The target is a zincin-like metallopeptidase toxin domain-containing protein from Escherichia coli.

Target sequence: ESLPKNATLYEVYHEVIHAKQFAKIGREAYEALGRLSREEHVLNEILKSKNLFNEAEIAHAIKYVEGLREKFMMGLIN

Starting binder sequence: SEELEKAVKYLDKLLEAAAKAKSESERIAAIEVITKIIDFIKIPGSSPSDVEEAAKKLREALRKAAKSNPVVRALLDQ

In silico complex, binder last:
Amino acid sequence: ESLPKNATLYEVYHEVIHAKQFAKIGREAYEALGRLSREEHVLNEILKSKNLFNEAEIAHAIKYVEGLREKFMMGLIN
Amino acid sequence: SEELEKAVKYLDKLLEAAAKAKSESERIAAIEVITKIIDFIKIPGSSPSDVEEAAKKLREALRKAAKSNPVVRALLDQ
């Protein structure tokens, strides 16, 4: 996912966390993860660094993954 | 790899620079470099020549960005 020029730091952190996970575990392991697992990892990392984000950003991060969990339960994503 | 570890360290420093940016143009420039580093980290193929070519392209992008962005220039001076 490419970042727009007007990306917020919250959006930038999200993508950086994905890239760091990719770098840490490698392409094969990263691609073997489902979408929910990758996004859960990002949420976990954001929650470890709550002091960097405002309440709306934290709420968004939680709700985003809650939506993905629902889609996963419905078989709509991996 | 040593180039991958270096790329990850650049991400941390560029995230800090974007957070501390005093102008919109400095923030945008940091984000643009972050995007290129993310692309480098996720590069397909892992042959030594592919990694070396990608590293050269990244260094060229950093050098070009340094012309107008003092944060990027300071990073290159390390």

Every structure here is a computed model of the binder with its target, and every binding outcome is predicted from such models, not measured.

## Variant 1: positions 19 and 38

With A19S and I38R, computed binding goes down sharply. In the starting design, our first incumbent, binder Ala19 in helix 1 rests against target Leu9, and Ile38 in helix 2 lies on target Glu15 and Ala19. The variant has no reliable pose. Arginine might seem a natural partner for Glu15, but both replacements put polar groups where nonpolar ones were packed, which probably costs more than any charge pairing returns.

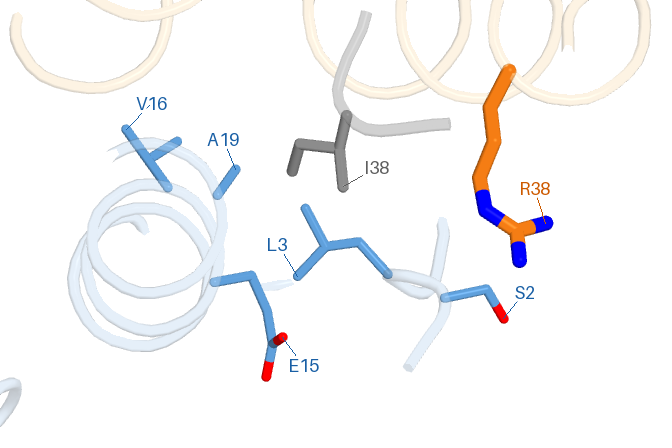
I38R laid onto the incumbent's pose near target Glu15, Val16 and Ala19, with the old side chain gray, the new one orange and target residues blue. These views use one predicted model apiece and draw its polar contacts as dashes; the text counts only contacts that most of the models share.

## Variant 2: positions 18 and 34

The pair A18K and I34S is predicted to be strongly deleterious. Binder Ala18 in helix 1 only grazes target Leu9, while Ile34 in helix 2 sits against target Val12. The variant cannot be placed with confidence. Serine plausibly removes hydrophobic cover from Val12 while lysine brings a charge close to Leu9, though the two effects cannot be separated.

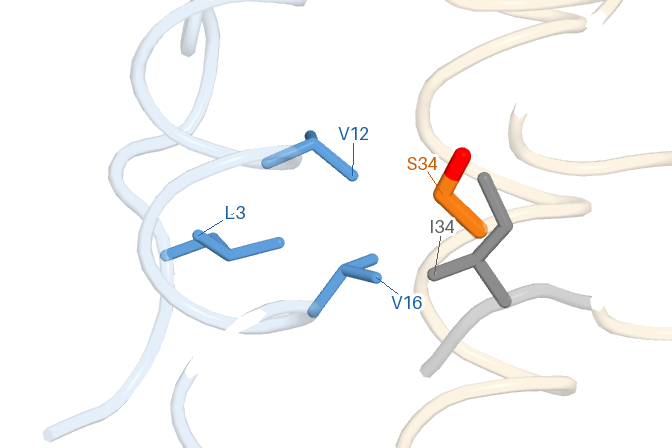
I34S beside target Leu3, Val12 and Val16.

## Variant 3: positions 28 and 32

Together, I28Y and E32D are predicted to be neutral. Both original residues, in helix 2, brush target Lys5. Tyr28 makes fuller contact with that lysine, whereas the shorter Asp32 has no consistent partner. Either the changes offset each other or neither matters much, and the starting design remains the incumbent.

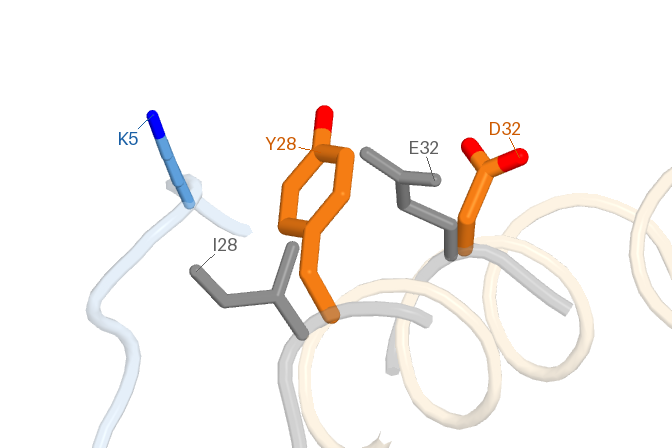
I28Y and E32D with target Lys5.

## Variant 4: positions 12, 15 and 41

Combining D12P, L15K and I41K gives a far poorer predicted binder. In helix 1 of the incumbent, Asp12 forms a salt bridge with target Lys20, and Leu15 nestles among target Val12, Tyr13 and Val16. In helix 2, Ile41 covers target Ala19 and Ala23. No dependable pose emerges for the variant, and each replacement is suspect: proline removes the charge and tends to disrupt a helix, while both lysines bring charge to hydrophobic contacts.

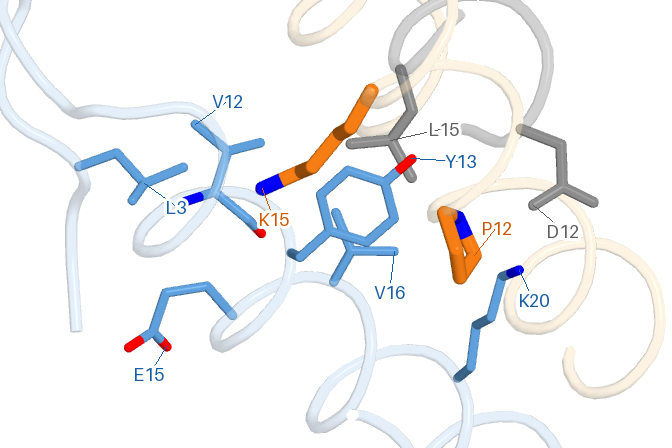
L15K and D12P laid onto the incumbent's pose near target Val12, Tyr13, Val16 and Lys20.

## Variant 5: positions 27 and 34

After R27K and I34D, predicted binding is much weaker. Binder Arg27 in helix 2 originally donates a hydrogen bond to the backbone of target Ala7, and Ile34 meets target Val12. The variant's placement is too uncertain to show whether lysine keeps that bond. This is another large loss involving a polar residue at position 34, which suggests that the site prefers a hydrophobic side chain.

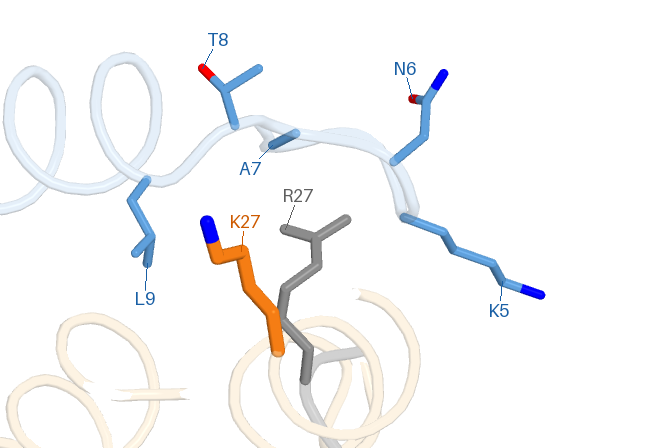
R27K superimposed on the incumbent's pose beside target residues Lys5 through Leu9.

## Variant 6: positions 12 and 15

The variant carrying D12E and L15G is markedly inferior by the score. It yields no trustworthy pose. Glutamate retains the charge that binder Asp12 offers to target Lys20, so glycine is the likelier cause. It deletes the side chain that contacts target Val12, Tyr13 and Val16, and its flexibility may also loosen helix 1.

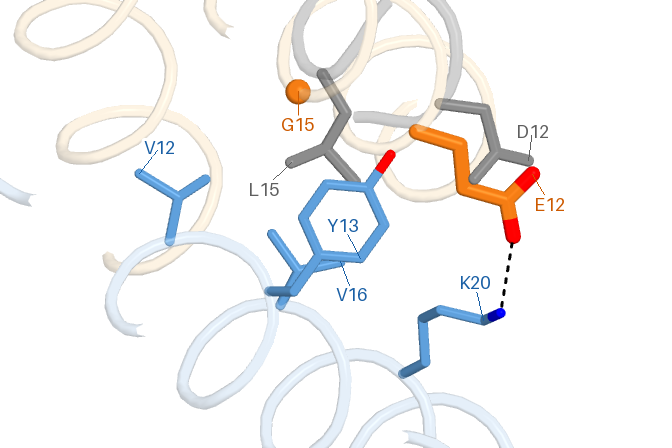
L15G and D12E with target Val12, Tyr13, Val16 and Lys20.

## Variant 7: positions 31 and 42

With I31L and K42N, both in helix 2, computed binding goes down steeply. Binder Ile31 contacts target Leu3 and Val12, but Leu31 keeps only Val12. Binder Lys42 lies against target Phe22 and hydrogen bonds through its backbone to target Arg27. Asn42 lacks that bond and merely skims target Glu1, Ala19 and Phe22. Thinner contact at two separate points along the helix may explain the loss.

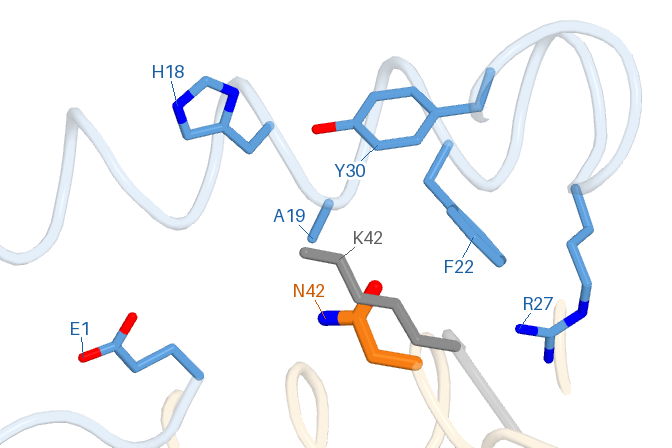
K42N near target Glu1, Ala19, Phe22 and Arg27.

## Variant 8: positions 12, 41 and 42

The set D12E, I41R and K42R is predicted to be highly deleterious. Its complex is too uncertain to read for contacts. Two replacements preserve charge, at the binder positions facing target Lys20 and Phe22. I41R is the drastic one, offering a long, charged side chain to target Ala19 and Ala23. It is a reasonable suspect, although D12E and K42R are never tested alone.

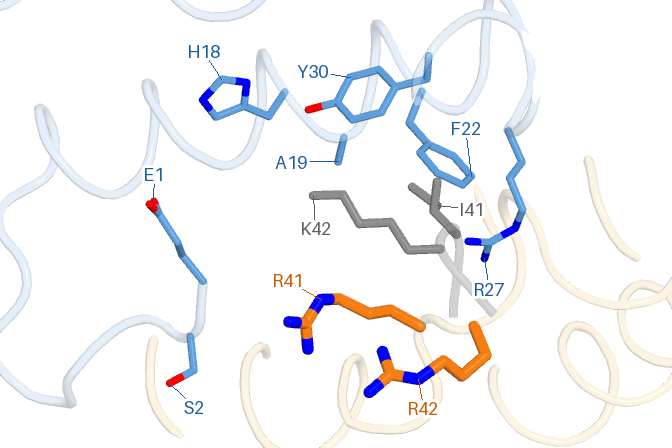
I41R and K42R laid onto the incumbent's pose near target His18, Ala19, Phe22 and Arg27.

## Variant 9: positions 18, 31 and 37

Introducing A18F, I31V and I37V produces a better predicted binder, which becomes the incumbent. Where binder Ala18 hardly reached target Leu9, Phe18 spreads across target Thr8, Leu9 and Val12. Binder Val31 keeps target Leu3 but gives up Val12, and position 37 in helix 2 has no stable target contact before or after. The hydrogen bond from binder Arg27 to target Ala7 disappears. The added aromatic packing is the most visible explanation for the gain, but no variant isolates it, and all three replacements carry forward.

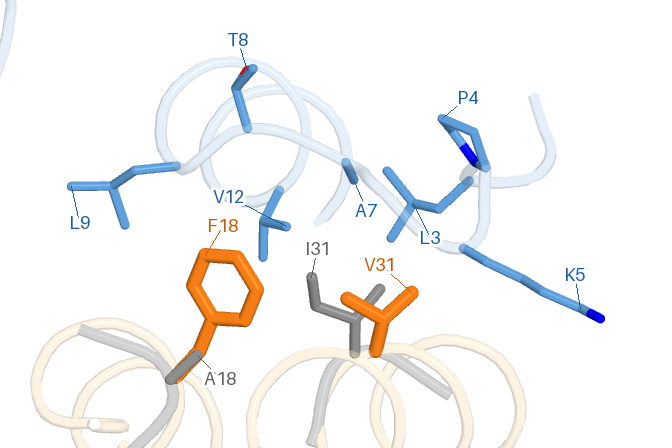
I31V and A18F with target Leu3, Thr8, Leu9 and Val12.

## Variant 10: positions 11, 19 and 38

When L11W, A19M and I38H are added, predicted binding is weaker, so the incumbent stays. In helix 1, Trp11 extends the contact with target Val16 to target Ala19 and Lys20, and Met19 engages target Leu9 more fully. His38 trades isoleucine's packing against target Glu15, Val16 and Ala19 for a hydrogen bond to Glu15.

Other contacts shift too. Binder Arg27 regains its bond to target Ala7, Thr35 meets target Ser2, and Ile34 moves from target Val12 to Val16. Meanwhile, binder Val8 loses target Lys20, and Leu15 loses target Val12. The bulkier side chains may gain local contacts at the expense of the overall fit.

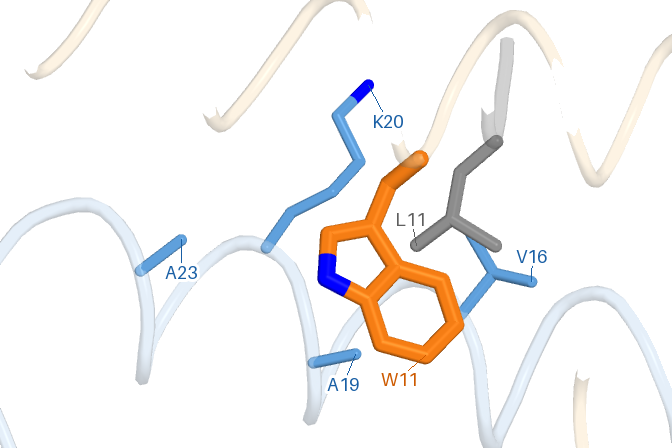
L11W among target Val16, Ala19, Lys20 and Ala23.

## Variant 11: positions 11, 43 and 44

L11M, I43L and P44I leave computed binding essentially unchanged and are not kept. Binder Met11 contacts target Val16 as leucine does, and loop positions 43 and 44 still only graze target Arg27. Binder Ser46 gains a hydrogen bond to that arginine, while Leu15 loses target Val12. Position 11 appears to tolerate another hydrophobic residue of similar size.

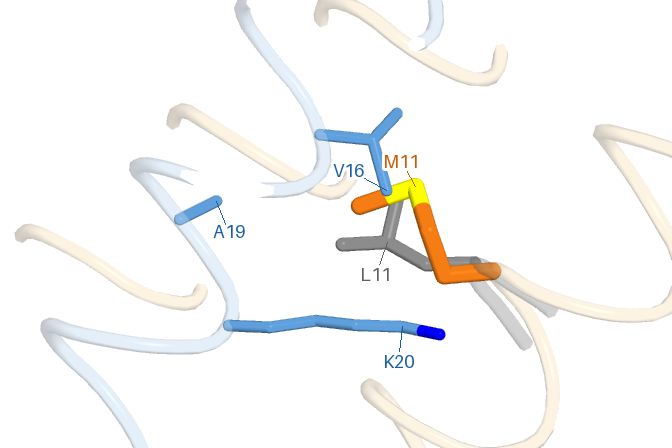
L11M beside target Val16, Ala19 and Lys20.

## Variant 12: positions 42 and 74

The combination of K42E and A74E is predicted to be neutral, and the incumbent stands. Binder Glu42 still leans on target Phe22, although the backbone hydrogen bond to target Arg27 is gone. Position 74 in helix 4 makes no persistent target contact either way. Tolerance of a charge reversal suggests that the methylene groups at position 42 matter more than its charge, which also fits the poor contact made by the shorter asparagine in variant 7.

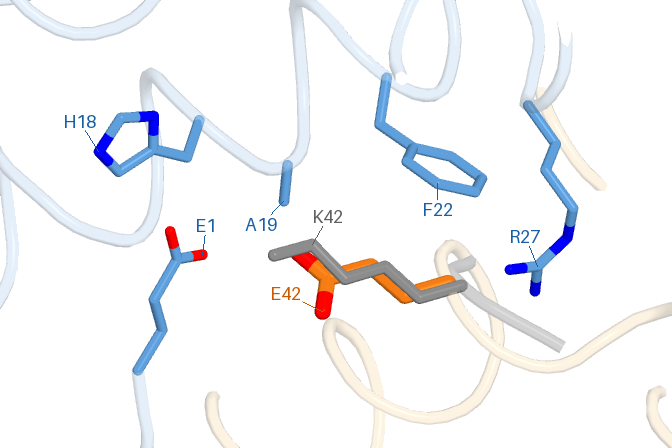
K42E near target His18, Ala19, Phe22 and Arg27.

## Variant 13: positions 19 and 35

With A19I and T35N, computed binding goes up, and this variant becomes the incumbent. Binder Ile19 settles against target Leu9, which alanine scarcely reached in the previous incumbent. In helix 2, Thr35 only brushed target Leu3, whereas Asn35 contacts target Ser2 and Leu3 and hydrogen bonds to the Leu3 backbone. An amide is well suited to the exposed peptide groups of a loop. These gains apparently outweigh the loss of contact from binder Leu15 and Ile34 to target Val12, though the share due to each replacement is unknown.

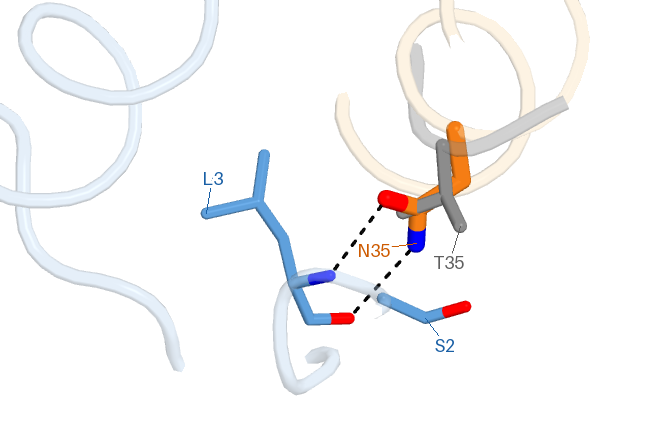
T35N with target Ser2 and Leu3.

## Variant 14: positions 12 and 28

The variant with D12S and I28E is about level with the incumbent by the score and is not adopted. Binder Ser12 exchanges the salt bridge to target Lys20 for a hydrogen bond, and Leu11 gains contact with the same lysine. Glu28 lies against target Lys5, as Ile28 does. The salt bridge therefore seems dispensable, at least in this combination.

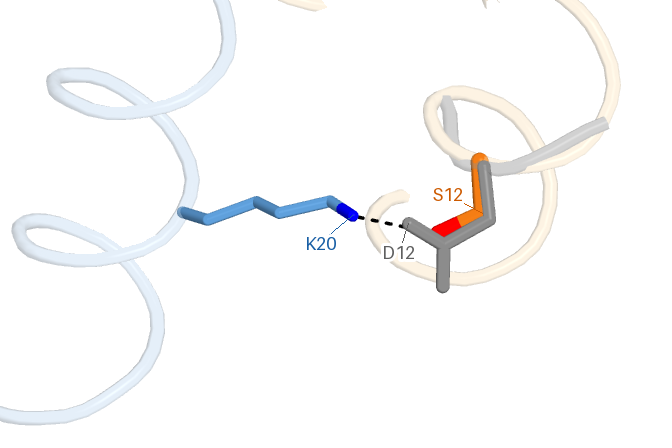
D12S beside target Lys20.

## Variant 15: positions 46 and 51

S46A and V51A make a poorer predicted binder and are set aside. Neither loop position 46 nor position 51 in helix 3 holds a steady target contact, before or after, so their own contacts do not explain the result. Elsewhere, binder Ile41 loses target Ala19, and the Ile43 backbone loses its hydrogen bond to target Arg27. An indirect change in the loop's shape is possible.

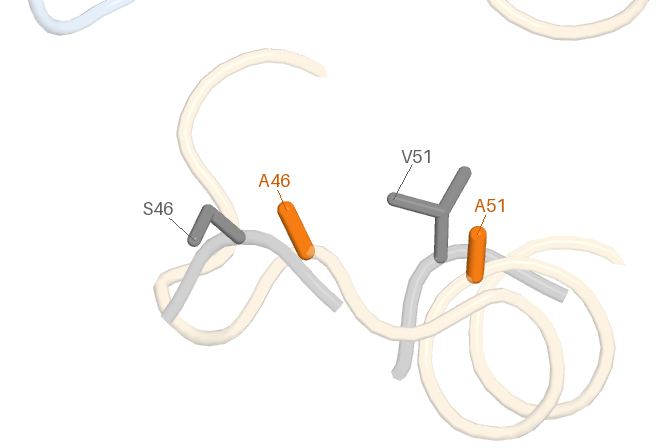
S46A and V51A, with no target residue near enough to draw.

## Variant 16: positions 46 and 71

With S46A and V71A, predicted binding is weaker, and the incumbent is retained. Position 71 in helix 4, like position 46, has no lasting target contact in either design, yet binder Ile41 again loses target Ala19. Since this variant and the previous one share S46A, serine may help position the end of helix 2. Each also shortens a valine, however, so the cause remains unsettled.

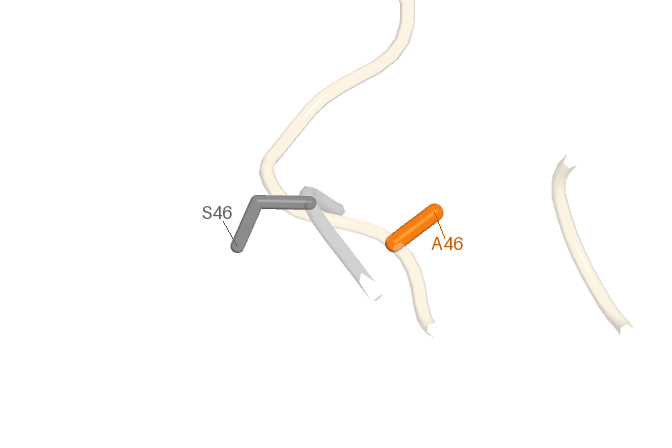
S46A with the incumbent laid onto the variant's pose and no target residue near enough to draw.

## The final design

Variant 13 is the best design overall, and its predicted binding is far stronger than that of the start. It carries A18F, A19I, I31V, T35N and I37V, and its interface is modelled with confidence.

Final binder sequence: SEELEKAVKYLDKLLEAFIKAKSESERIAAVEVINKVIDFIKIPGSSPSDVEEAAKKLREALRKAAKSNPVVRALLDQ

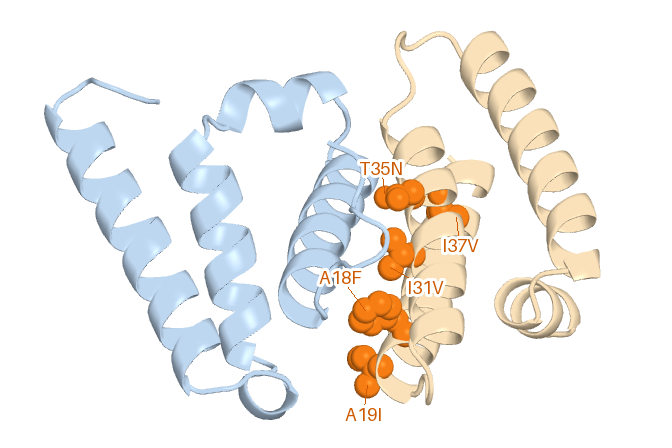
The final complex, with the target pale blue, the binder pale orange and side chains that differ from the start as orange spheres.

## What this target wants

The predictions favor a largely hydrophobic face built from two binder helices. On helix 1, Leu11 meets target Val16, Leu15 meets target Tyr13, and aromatic Phe18 and branched Ile19 cover the patch around target Leu9. Methionine also appears acceptable at position 11. On helix 2, aliphatic side chains are favored: Val31 against target Leu3, and Ile38 and Ile41 across target Glu15, Ala19 and Ala23.

Around this face, the favored design uses an amide at position 35 to bond to the target Leu3 backbone, and the Ile43 backbone to engage target Arg27. Target Lys20 is met by binder Val8 and by an acidic or hydrogen-bonding residue at position 12. Position 42 seems to need enough length to lie on target Phe22, with either charge tolerated, while position 28 accepts varied side chains beside target Lys5.

The predictions disfavor combinations that put polar or charged residues at binder positions 15, 34, 38 or 41, or proline or glycine within helix 1. They also favor keeping Ser46 and the valines at 51 and 71, despite their lack of direct contact. Because every variant combines replacements, each of these preferences for a single position is an inference.